Client: What is the starting design, and how does it sit?

Consultant: The target is a Spo0A C-terminal domain-containing protein from a Clostridiaceae bacterium, and the design is a 64-residue minibinder.

Target: METRNREGLILIYACEFGLSLYKGTKYIRLILKHYMENGDFESAAGCKRAVSAAAKEAGIDTGNLKRGVLYSLRKNWAYGSAAAWKHYTGWEGAELPDKDAAIRLLCENYPAFEEKYTNGARIPSPWG

Starting binder: NPLSPRQLAALRAMRAMSAEAGRKMAAAKSPGAKKEIIEDLKEWFEAIMEFVAGEEDDEEEEDD

Co-folded model of the target and the binder:
């Protein structure tokens, strides 16, 4: 998928988790952009590098970037995003995953989400 | 002319963003805060519309 087209799909992905116009959404957009650019999907190292690159681009340290994402995710969990977490990531816990696990699960499951909208994928329609 | 999967996903996201923008505008305390909300919404809608329009092979019109 072209980089310009990916930016919009990342925002749609974030909205599935209840992230719409939050600062955390801006940060997860940067994380997922860099995650897809580095292409290291099989280990925690790819996600860690993406977080570092996103923080550099945003001009803040990684701790602040992660806190911004996790604040937004925790807020949306309280508003009922648990079903989206189960549906897209398989997470079945009663609470938001641990802070690093939550970001990792979002990264790890984004490529499959993107595949649904690329040439090779058959896309089931939730609308009919 | 049913909506494509991309169009449907985009509509759902843009509806959620519009609702949140309304809540943020109602809560905004300054013209600067309001302007930032509008600029974010514009940027994000543009990115979503690029996703809808940018896939060269997501529509075939030859059979209809």

Every structure and outcome here is computed, not measured. The binder lays two helices against the target. On the first, Ala9, Ala13 and Met17 cover target Ile12 and Cys15, while Glu20 and Lys24 meet the loop around target Leu21. On the second, Trp44, Ile48 and Phe51 supply hydrophobic bulk. Binder Arg12, Asp40 and Glu43 form salt bridges with target Glu16, Lys26 and Arg29, respectively. Each trial alters the template, meaning the best design so far.

Client: What does Glu46→Gln/Glu62→Ala do?

Consultant: Predicted binding is about unchanged. Neither second-helix position holds a steady target contact before or after. The binder's first helix gains some packing, but the template stays.

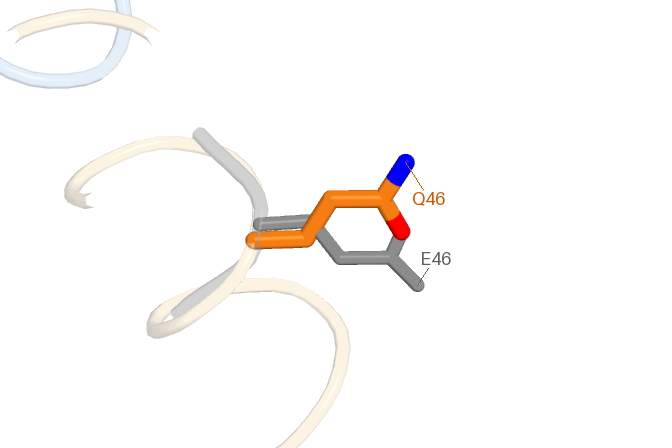
Glu46→Gln, with no target residue near enough to draw; close-ups show old side chains in gray, new ones in orange and target residues in blue. Here and below, any dashes link polar atoms that lie close in one sampled model; the text counts only contacts that most of the models share.

Client: And Pro5→Lys/Ala47→Asp/Asp57→Glu?

Consultant: It ranks worse. Lys5 hydrogen-bonds to the backbone of target Lys116, Asp47 pairs with target Arg29, and position 57 stays unengaged. Those additions don't explain the decline, though Asp47 may be costly, bringing negative charge to a spot near target Glu7 and Leu11.

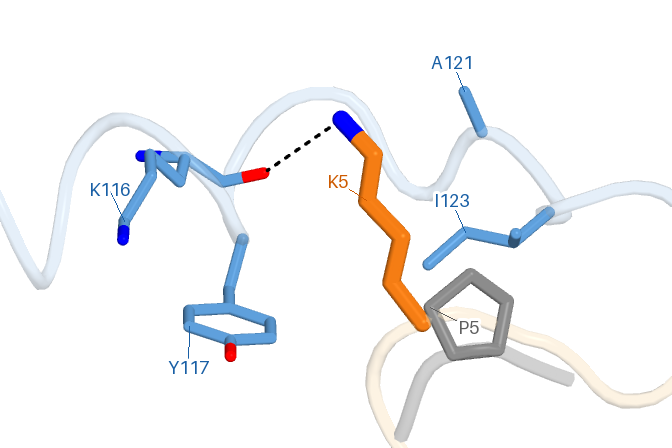
Pro5→Lys with target Lys116, Tyr117, Ala121 and Ile123.

Client: How about Leu8→Tyr/Glu36→Asp?

Consultant: Computed binding holds level. Tyr8 merely grazes target Gly128, and shortening Glu36 removes a faint contact with target Lys26. Both positions appear peripheral.

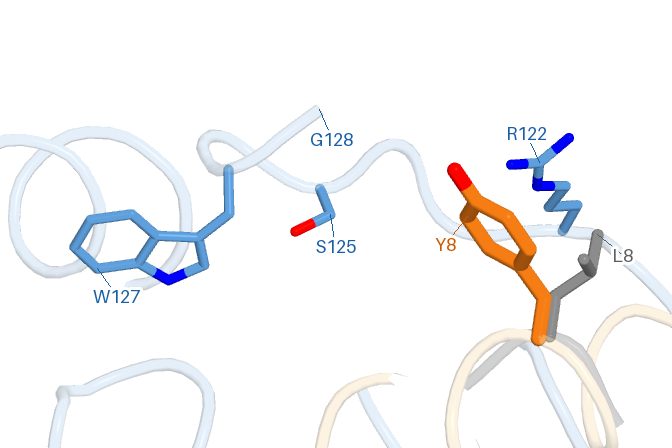
Leu8→Tyr with target Arg122, Ser125, Trp127 and Gly128.

Client: What about Arg6→Gly/Leu8→Arg/Glu43→Gln?

Consultant: That is a predicted loss. Neutral Gln43 gives up the salt bridge to target Arg29, Arg8 finds no partner, and Gly6 only brushes target Tyr117. Packing against target Ile12, Lys26 and Trp127 thins too. The missing charge pair could be responsible, as could glycine's tendency to loosen a helix.

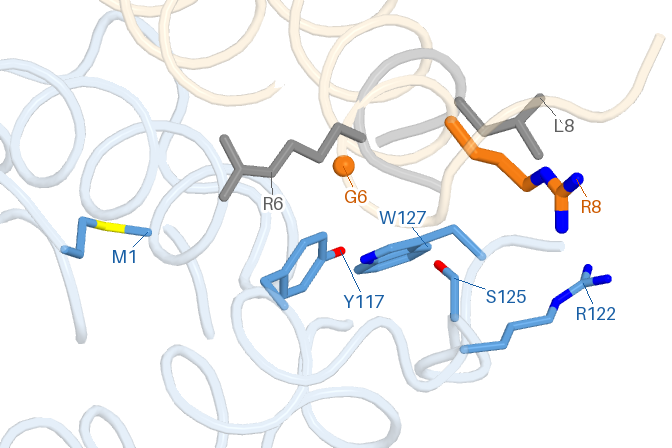
Arg6→Gly/Leu8→Arg with target Met1, Tyr117, Arg122 and Trp127.

Client: How does Ala10→Tyr/Gly54→Thr/Glu55→His fare?

Consultant: It ranks far worse, and the prediction finds no reliable placement for the binder. Ala10 lies just beside target Ile12 and Gly54 beside target Asn5, so larger side chains may not fit. Glu55 has no lasting contact to lose.

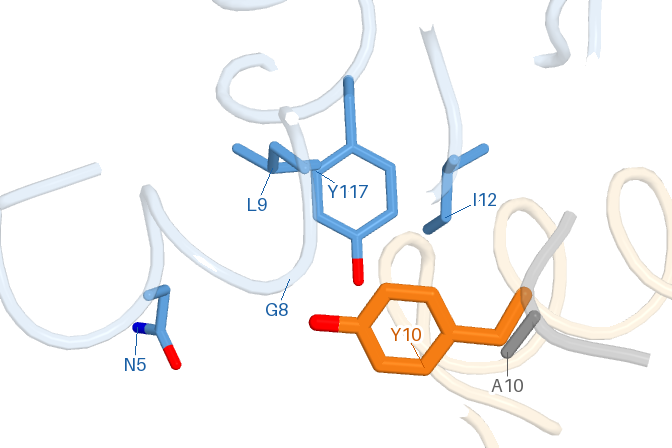
Ala10→Tyr with target Asn5, Gly8, Leu9, Ile12 and Tyr117.

Client: And Met17→His/Glu20→Leu?

Consultant: Computed binding goes down sharply, leaving the arrangement uncertain. In the template, Met17 rests on target Cys15, and Glu20 on target Leu21 and Tyr22. A polar ring may be a poor replacement for flexible methionine, and leucine's side chain cannot hydrogen-bond to the loop.

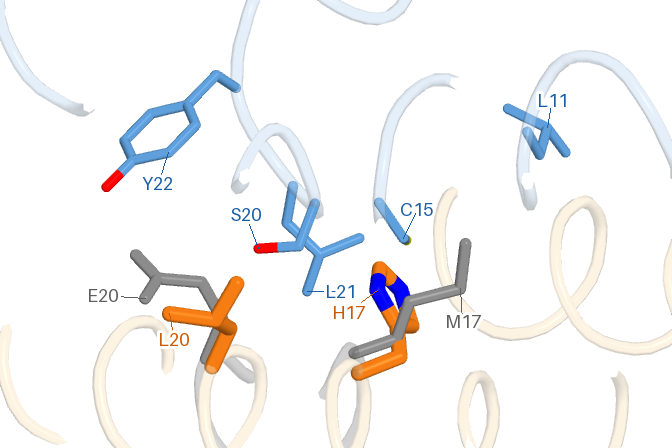
Met17→His/Glu20→Leu laid onto the earlier pose, with target Cys15, Ser20, Leu21 and Tyr22.

Client: What happens with Lys24→Ile/Glu55→Asn?

Consultant: The pair is expected to hurt. Ile24 still touches target Leu21 but loses the hydrogen bond to its backbone. Asn55 contacts nothing steadily, and binder Phe51 slips off target Asn5. Either loss may contribute.

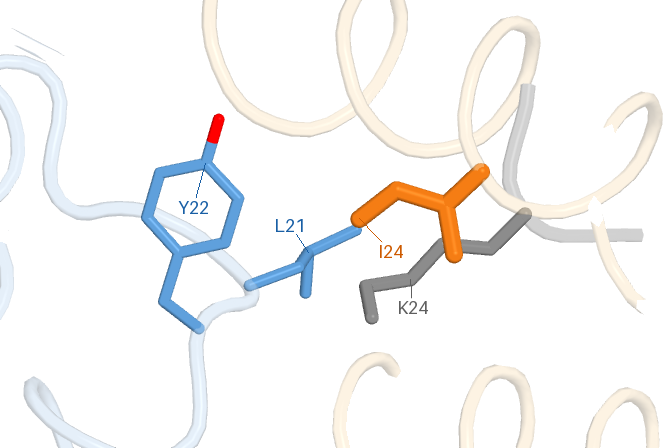
Lys24→Ile with target Leu21 and Tyr22.

Client: And Pro5→Glu/Ala21→Asn?

Consultant: These are predicted to diminish binding. Glu5 skims target Tyr117 and Arg122, and Asn21 is as marginal against target Leu21 as the alanine. Binder Trp44 loses contact with target Thr25 and Lys26, but the link to either substitution is unclear.

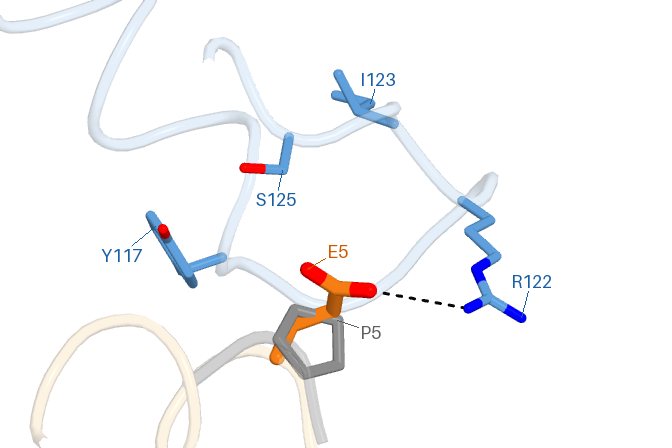
Pro5→Glu with target Tyr117, Arg122, Ile123 and Ser125.

Client: What of Asp40→Ser/Ala47→Ser/Ile48→Leu?

Consultant: It is a large predicted loss, with no dependable binding geometry. Ser40 lacks the charge to pair with target Lys26, Ser47 adds polarity near target Leu11, and Leu48 reshapes a side chain fitted against target Gly8 and Ile12. Their shares can't be separated.

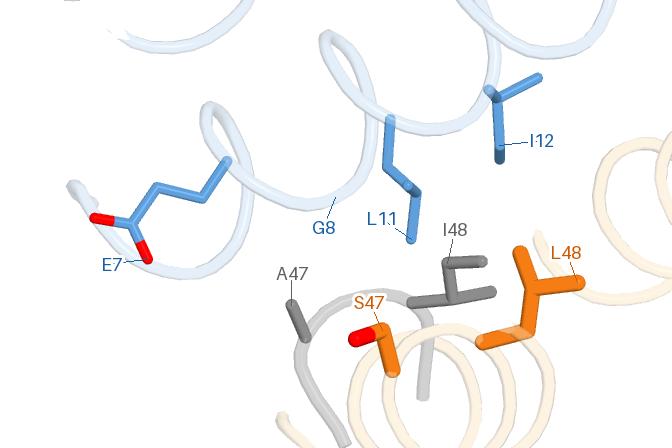
Ala47→Ser/Ile48→Leu with target Glu7, Gly8, Leu11 and Ile12.

Client: How about Arg6→Lys/Ala9→Val/Leu41→Asp?

Consultant: The design ranks much worse and has no trustworthy docked position. Lys6 preserves a charge at the rim. However, branched valine may crowd Ala9's place against target Ile12 and Tyr117, and Asp41 puts charge where leucine meets the nonpolar target Leu21.

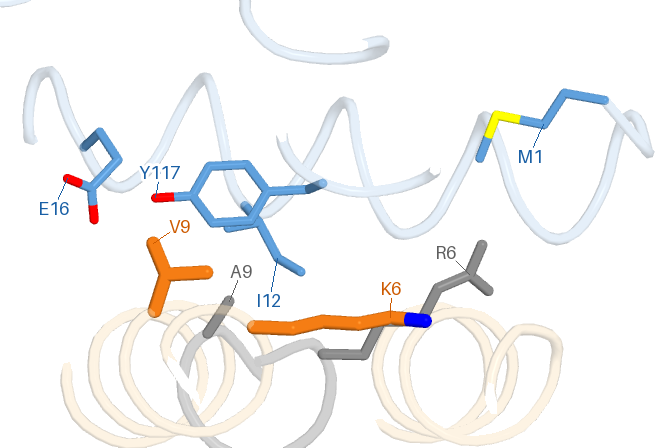
Arg6→Lys/Ala9→Val with target Met1, Ile12, Glu16 and Tyr117.

Client: And Arg12→Val/Met17→Leu/Glu43→Phe?

Consultant: Predicted binding falls steeply, and the complex is left unresolved. Val12 and Phe43 cannot make the salt bridges to target Glu16 and Arg29, a plausible cause. Leu17 also changes the shape presented to target Cys15.

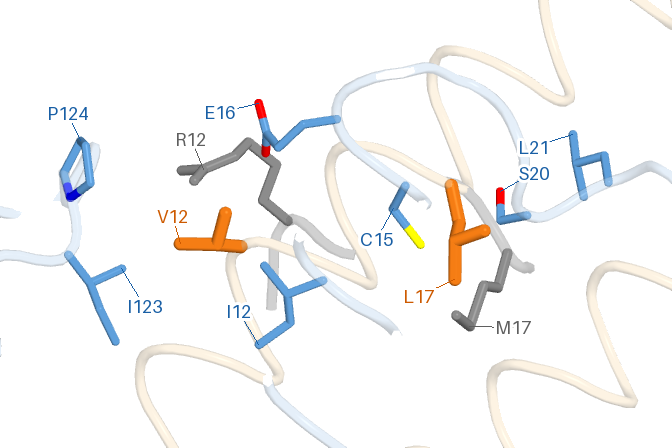
Arg12→Val/Met17→Leu with target Ile12, Cys15, Glu16 and Leu21.

Client: What does Glu20→Asp/Lys24→Leu/Asp57→Glu give?

Consultant: It ranks about the same. Asp20 trades contact with target Tyr22 for a hydrogen bond to target Ser20. Leu24 touches target Leu21 without bonding to its backbone, and Glu57 stays free. One hydrogen bond may offset the other, so the bond from position 24 seems dispensable here.

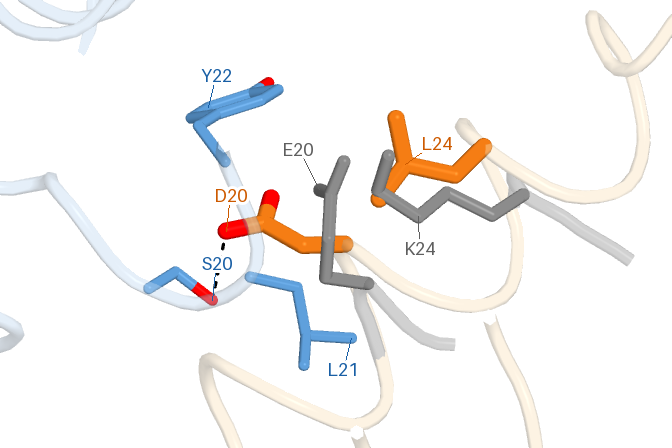
Glu20→Asp/Lys24→Leu with target Ser20, Leu21 and Tyr22.

Client: And Leu8→Met/Ala13→Val/Phe51→Gln?

Consultant: They are expected to hurt badly, with no convincing fit emerging. Phe51 nestles among target Met1, Asn5, Gly8, Leu9, Ile12 and Tyr117, a largely nonpolar pocket that glutamine probably fills poorly. Val13 may also crowd target Ile12 and Cys15, whereas position 8 starts without a steady partner.

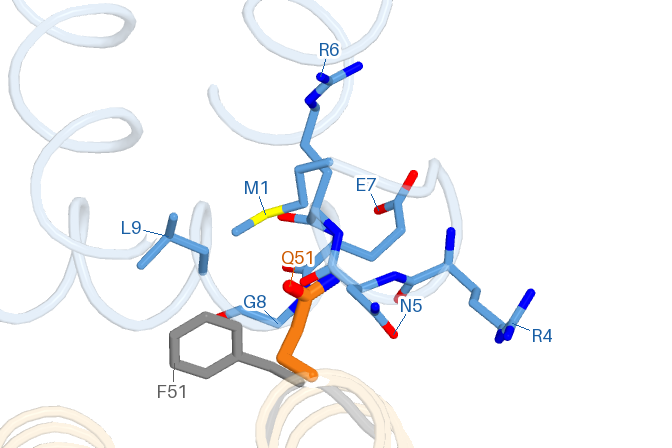
Phe51→Gln laid onto the earlier pose, with target Met1, Asn5, Gly8 and Leu9.

Client: What about Asp40→Glu/Asp57→Tyr?

Consultant: There is no real predicted change. Glu40 leans on target Leu21 in place of the salt bridge to target Lys26, and Tyr57 remains unengaged. That bridge therefore looks optional. The template is still the starting design.

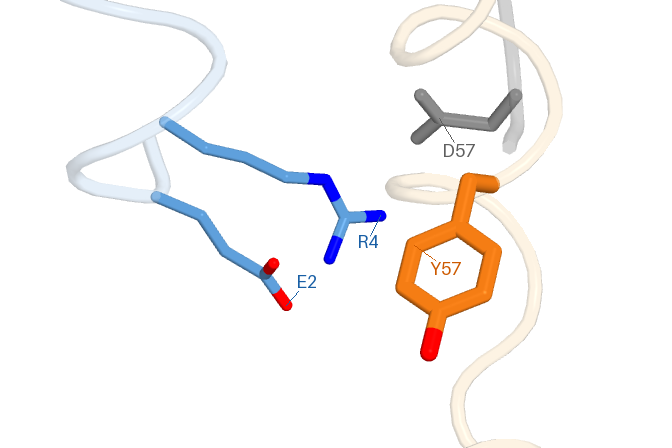
Asp57→Tyr, the old binder laid onto the new pose, with target Glu2 and Arg4.

Client: How does Trp44→Tyr/Ala47→Leu/Glu59→Leu do?

Consultant: It is predicted to boost binding, and all three substitutions enter the template. Tyr44 keeps target Leu11, Leu21 and Thr25, leaving target Ser20 and Lys26 and reaching target Arg29. Leu47 settles against target Glu7 and Leu11, which alanine scarcely reaches, while Leu59 has no steady contact. Binder Met17 picks up target Ser20, though binder Arg12 leaves target Trp127. Fuller nonpolar cover of target Leu11 is a reasonable explanation, consistent with the poorer designs carrying Asp47 or Ser47, but no substitution is isolated.

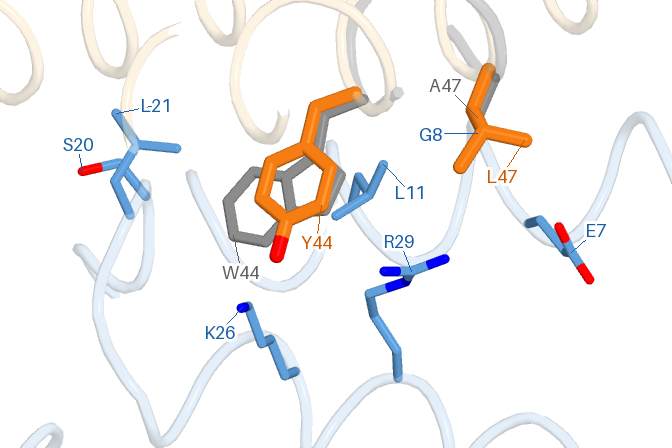
Trp44→Tyr/Ala47→Leu with target Glu7, Leu11, Leu21, Lys26 and Arg29.

Client: And Lys24→Gln/Glu62→Ala?

Consultant: Computed binding goes up, so both join the template. Gln24 keeps the hydrogen bond to target Leu21's backbone without lysine's charge or its packing there. Ala62 is unengaged and appeared earlier in a neutral trial, which points tentatively to Gln24. The contacts alone don't explain the gain.

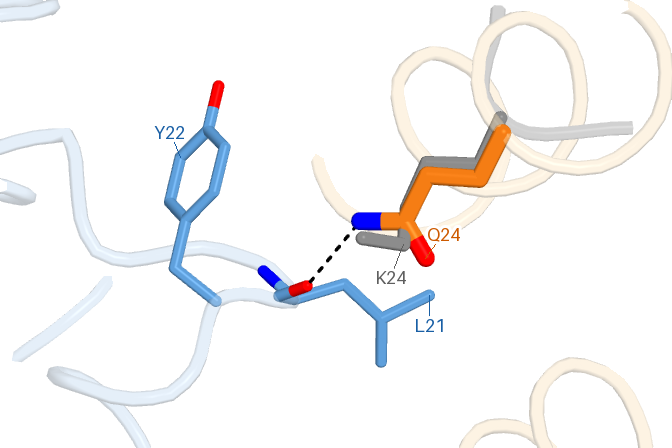
Lys24→Gln with target Leu21 and Tyr22.

Client: What about Glu20→Asp/Asp58→Glu?

Consultant: This ranks worse than the template. Glu20 now hydrogen-bonds to target Tyr22; shorter Asp20 bonds instead to target Ser20 and the backbone of target Leu21, and binder Met17 loses target Ser20. Glu58 only grazes target Asn119. Asp20 was tolerated earlier, so any cost probably depends on its neighbors.

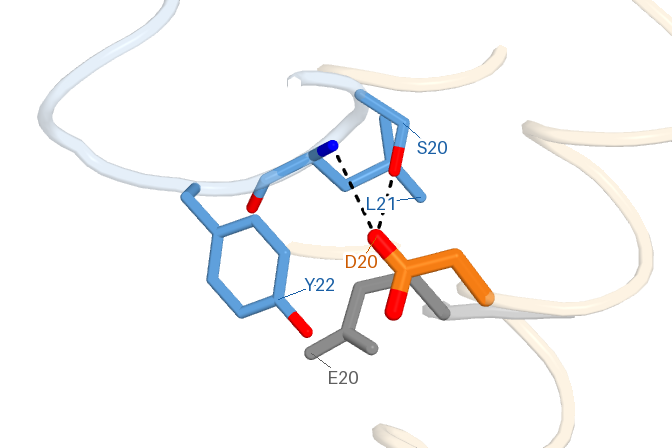
Glu20→Asp with target Ser20, Leu21 and Tyr22.

Client: And Arg6→Phe/Gly54→Ala/Asp58→Glu?

Consultant: The predicted loss is large. Phe6 exchanges arginine's hydrogen bond to target Tyr117's backbone for packing among target Leu9, Phe113, Lys116 and Tyr117. Ala54 stays marginal and Glu58 free. The binder shifts, pulling Ala9 and Ala13 off target Ile12, so the ring may win its patch at the central fit's expense.

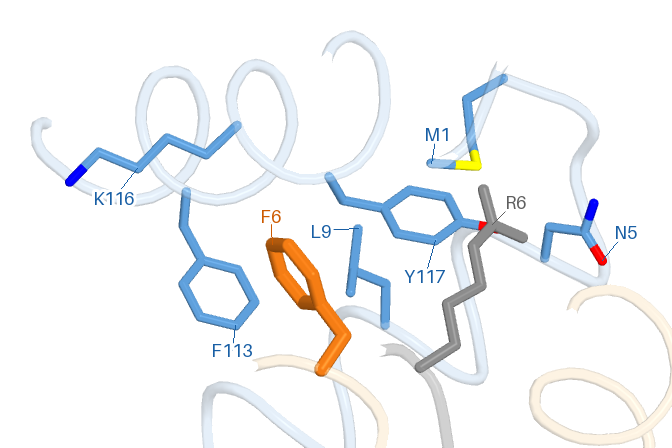
Arg6→Phe with target Leu9, Phe113, Lys116 and Tyr117.

Client: How about Pro5→Ala/Ala9→Arg/Leu59→Met?

Consultant: Computed binding goes down. Arg9 pairs with target Glu16 and hydrogen-bonds to target Tyr88, but gives up target Ile12, while binder Arg12 loses its own bridge to that glutamate. Ala5 and Met59 contribute little contact. The new arginine apparently displaces an existing charge pair while sacrificing close packing.

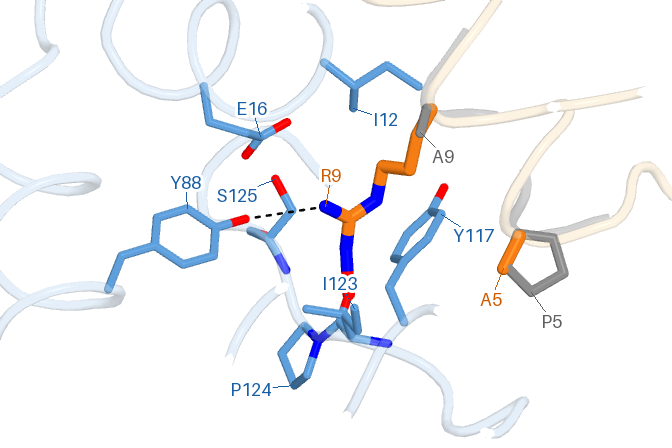
Pro5→Ala/Ala9→Arg with target Ile12, Glu16, Tyr88 and Tyr117.

Client: Which design is best overall?

Consultant: The one carrying Lys24→Gln/Trp44→Tyr/Ala47→Leu/Glu59→Leu/Glu62→Ala. It ranks far better than the start, and its interface is predicted with confidence.

Final binder: NPLSPRQLAALRAMRAMSAEAGRQMAAAKSPGAKKEIIEDLKEYFELIMEFVAGEEDDLEEADD

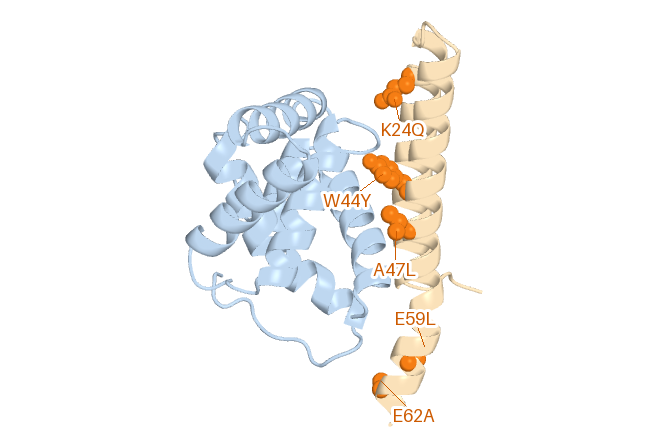
The final complex, with the target pale blue, the binder pale orange and side chains that differ from the start as orange spheres.

Client: So what does this target want from a binder?

Consultant: The predictions favor a closely fitted hydrophobic center over target Gly8, Leu11, Ile12 and Cys15. On the binder's first helix, that means small alanines at 9 and 13 and flexible Met17. On the second, it means aromatic Tyr44, aliphatic Leu47 and Ile48, and Phe51 in the pocket by target Leu9 and Tyr117.

Around that center, they favor charged and polar partners: binder Arg12 for target Glu16, Glu43 for target Arg29, and Glu50 for target Arg4. Binder Glu20 and Gln24 hydrogen-bond to the target's Leu21 and Tyr22 loop, and binder Arg6 to target Tyr117's backbone.

They disfavor bulk at binder positions 9, 10 and 13, polar replacements at 41, 47 and 51, removing the charges at 12 and 43, and new rim contacts that unseat the center. Since the substitutions came in groups, each of these preferences is an inference.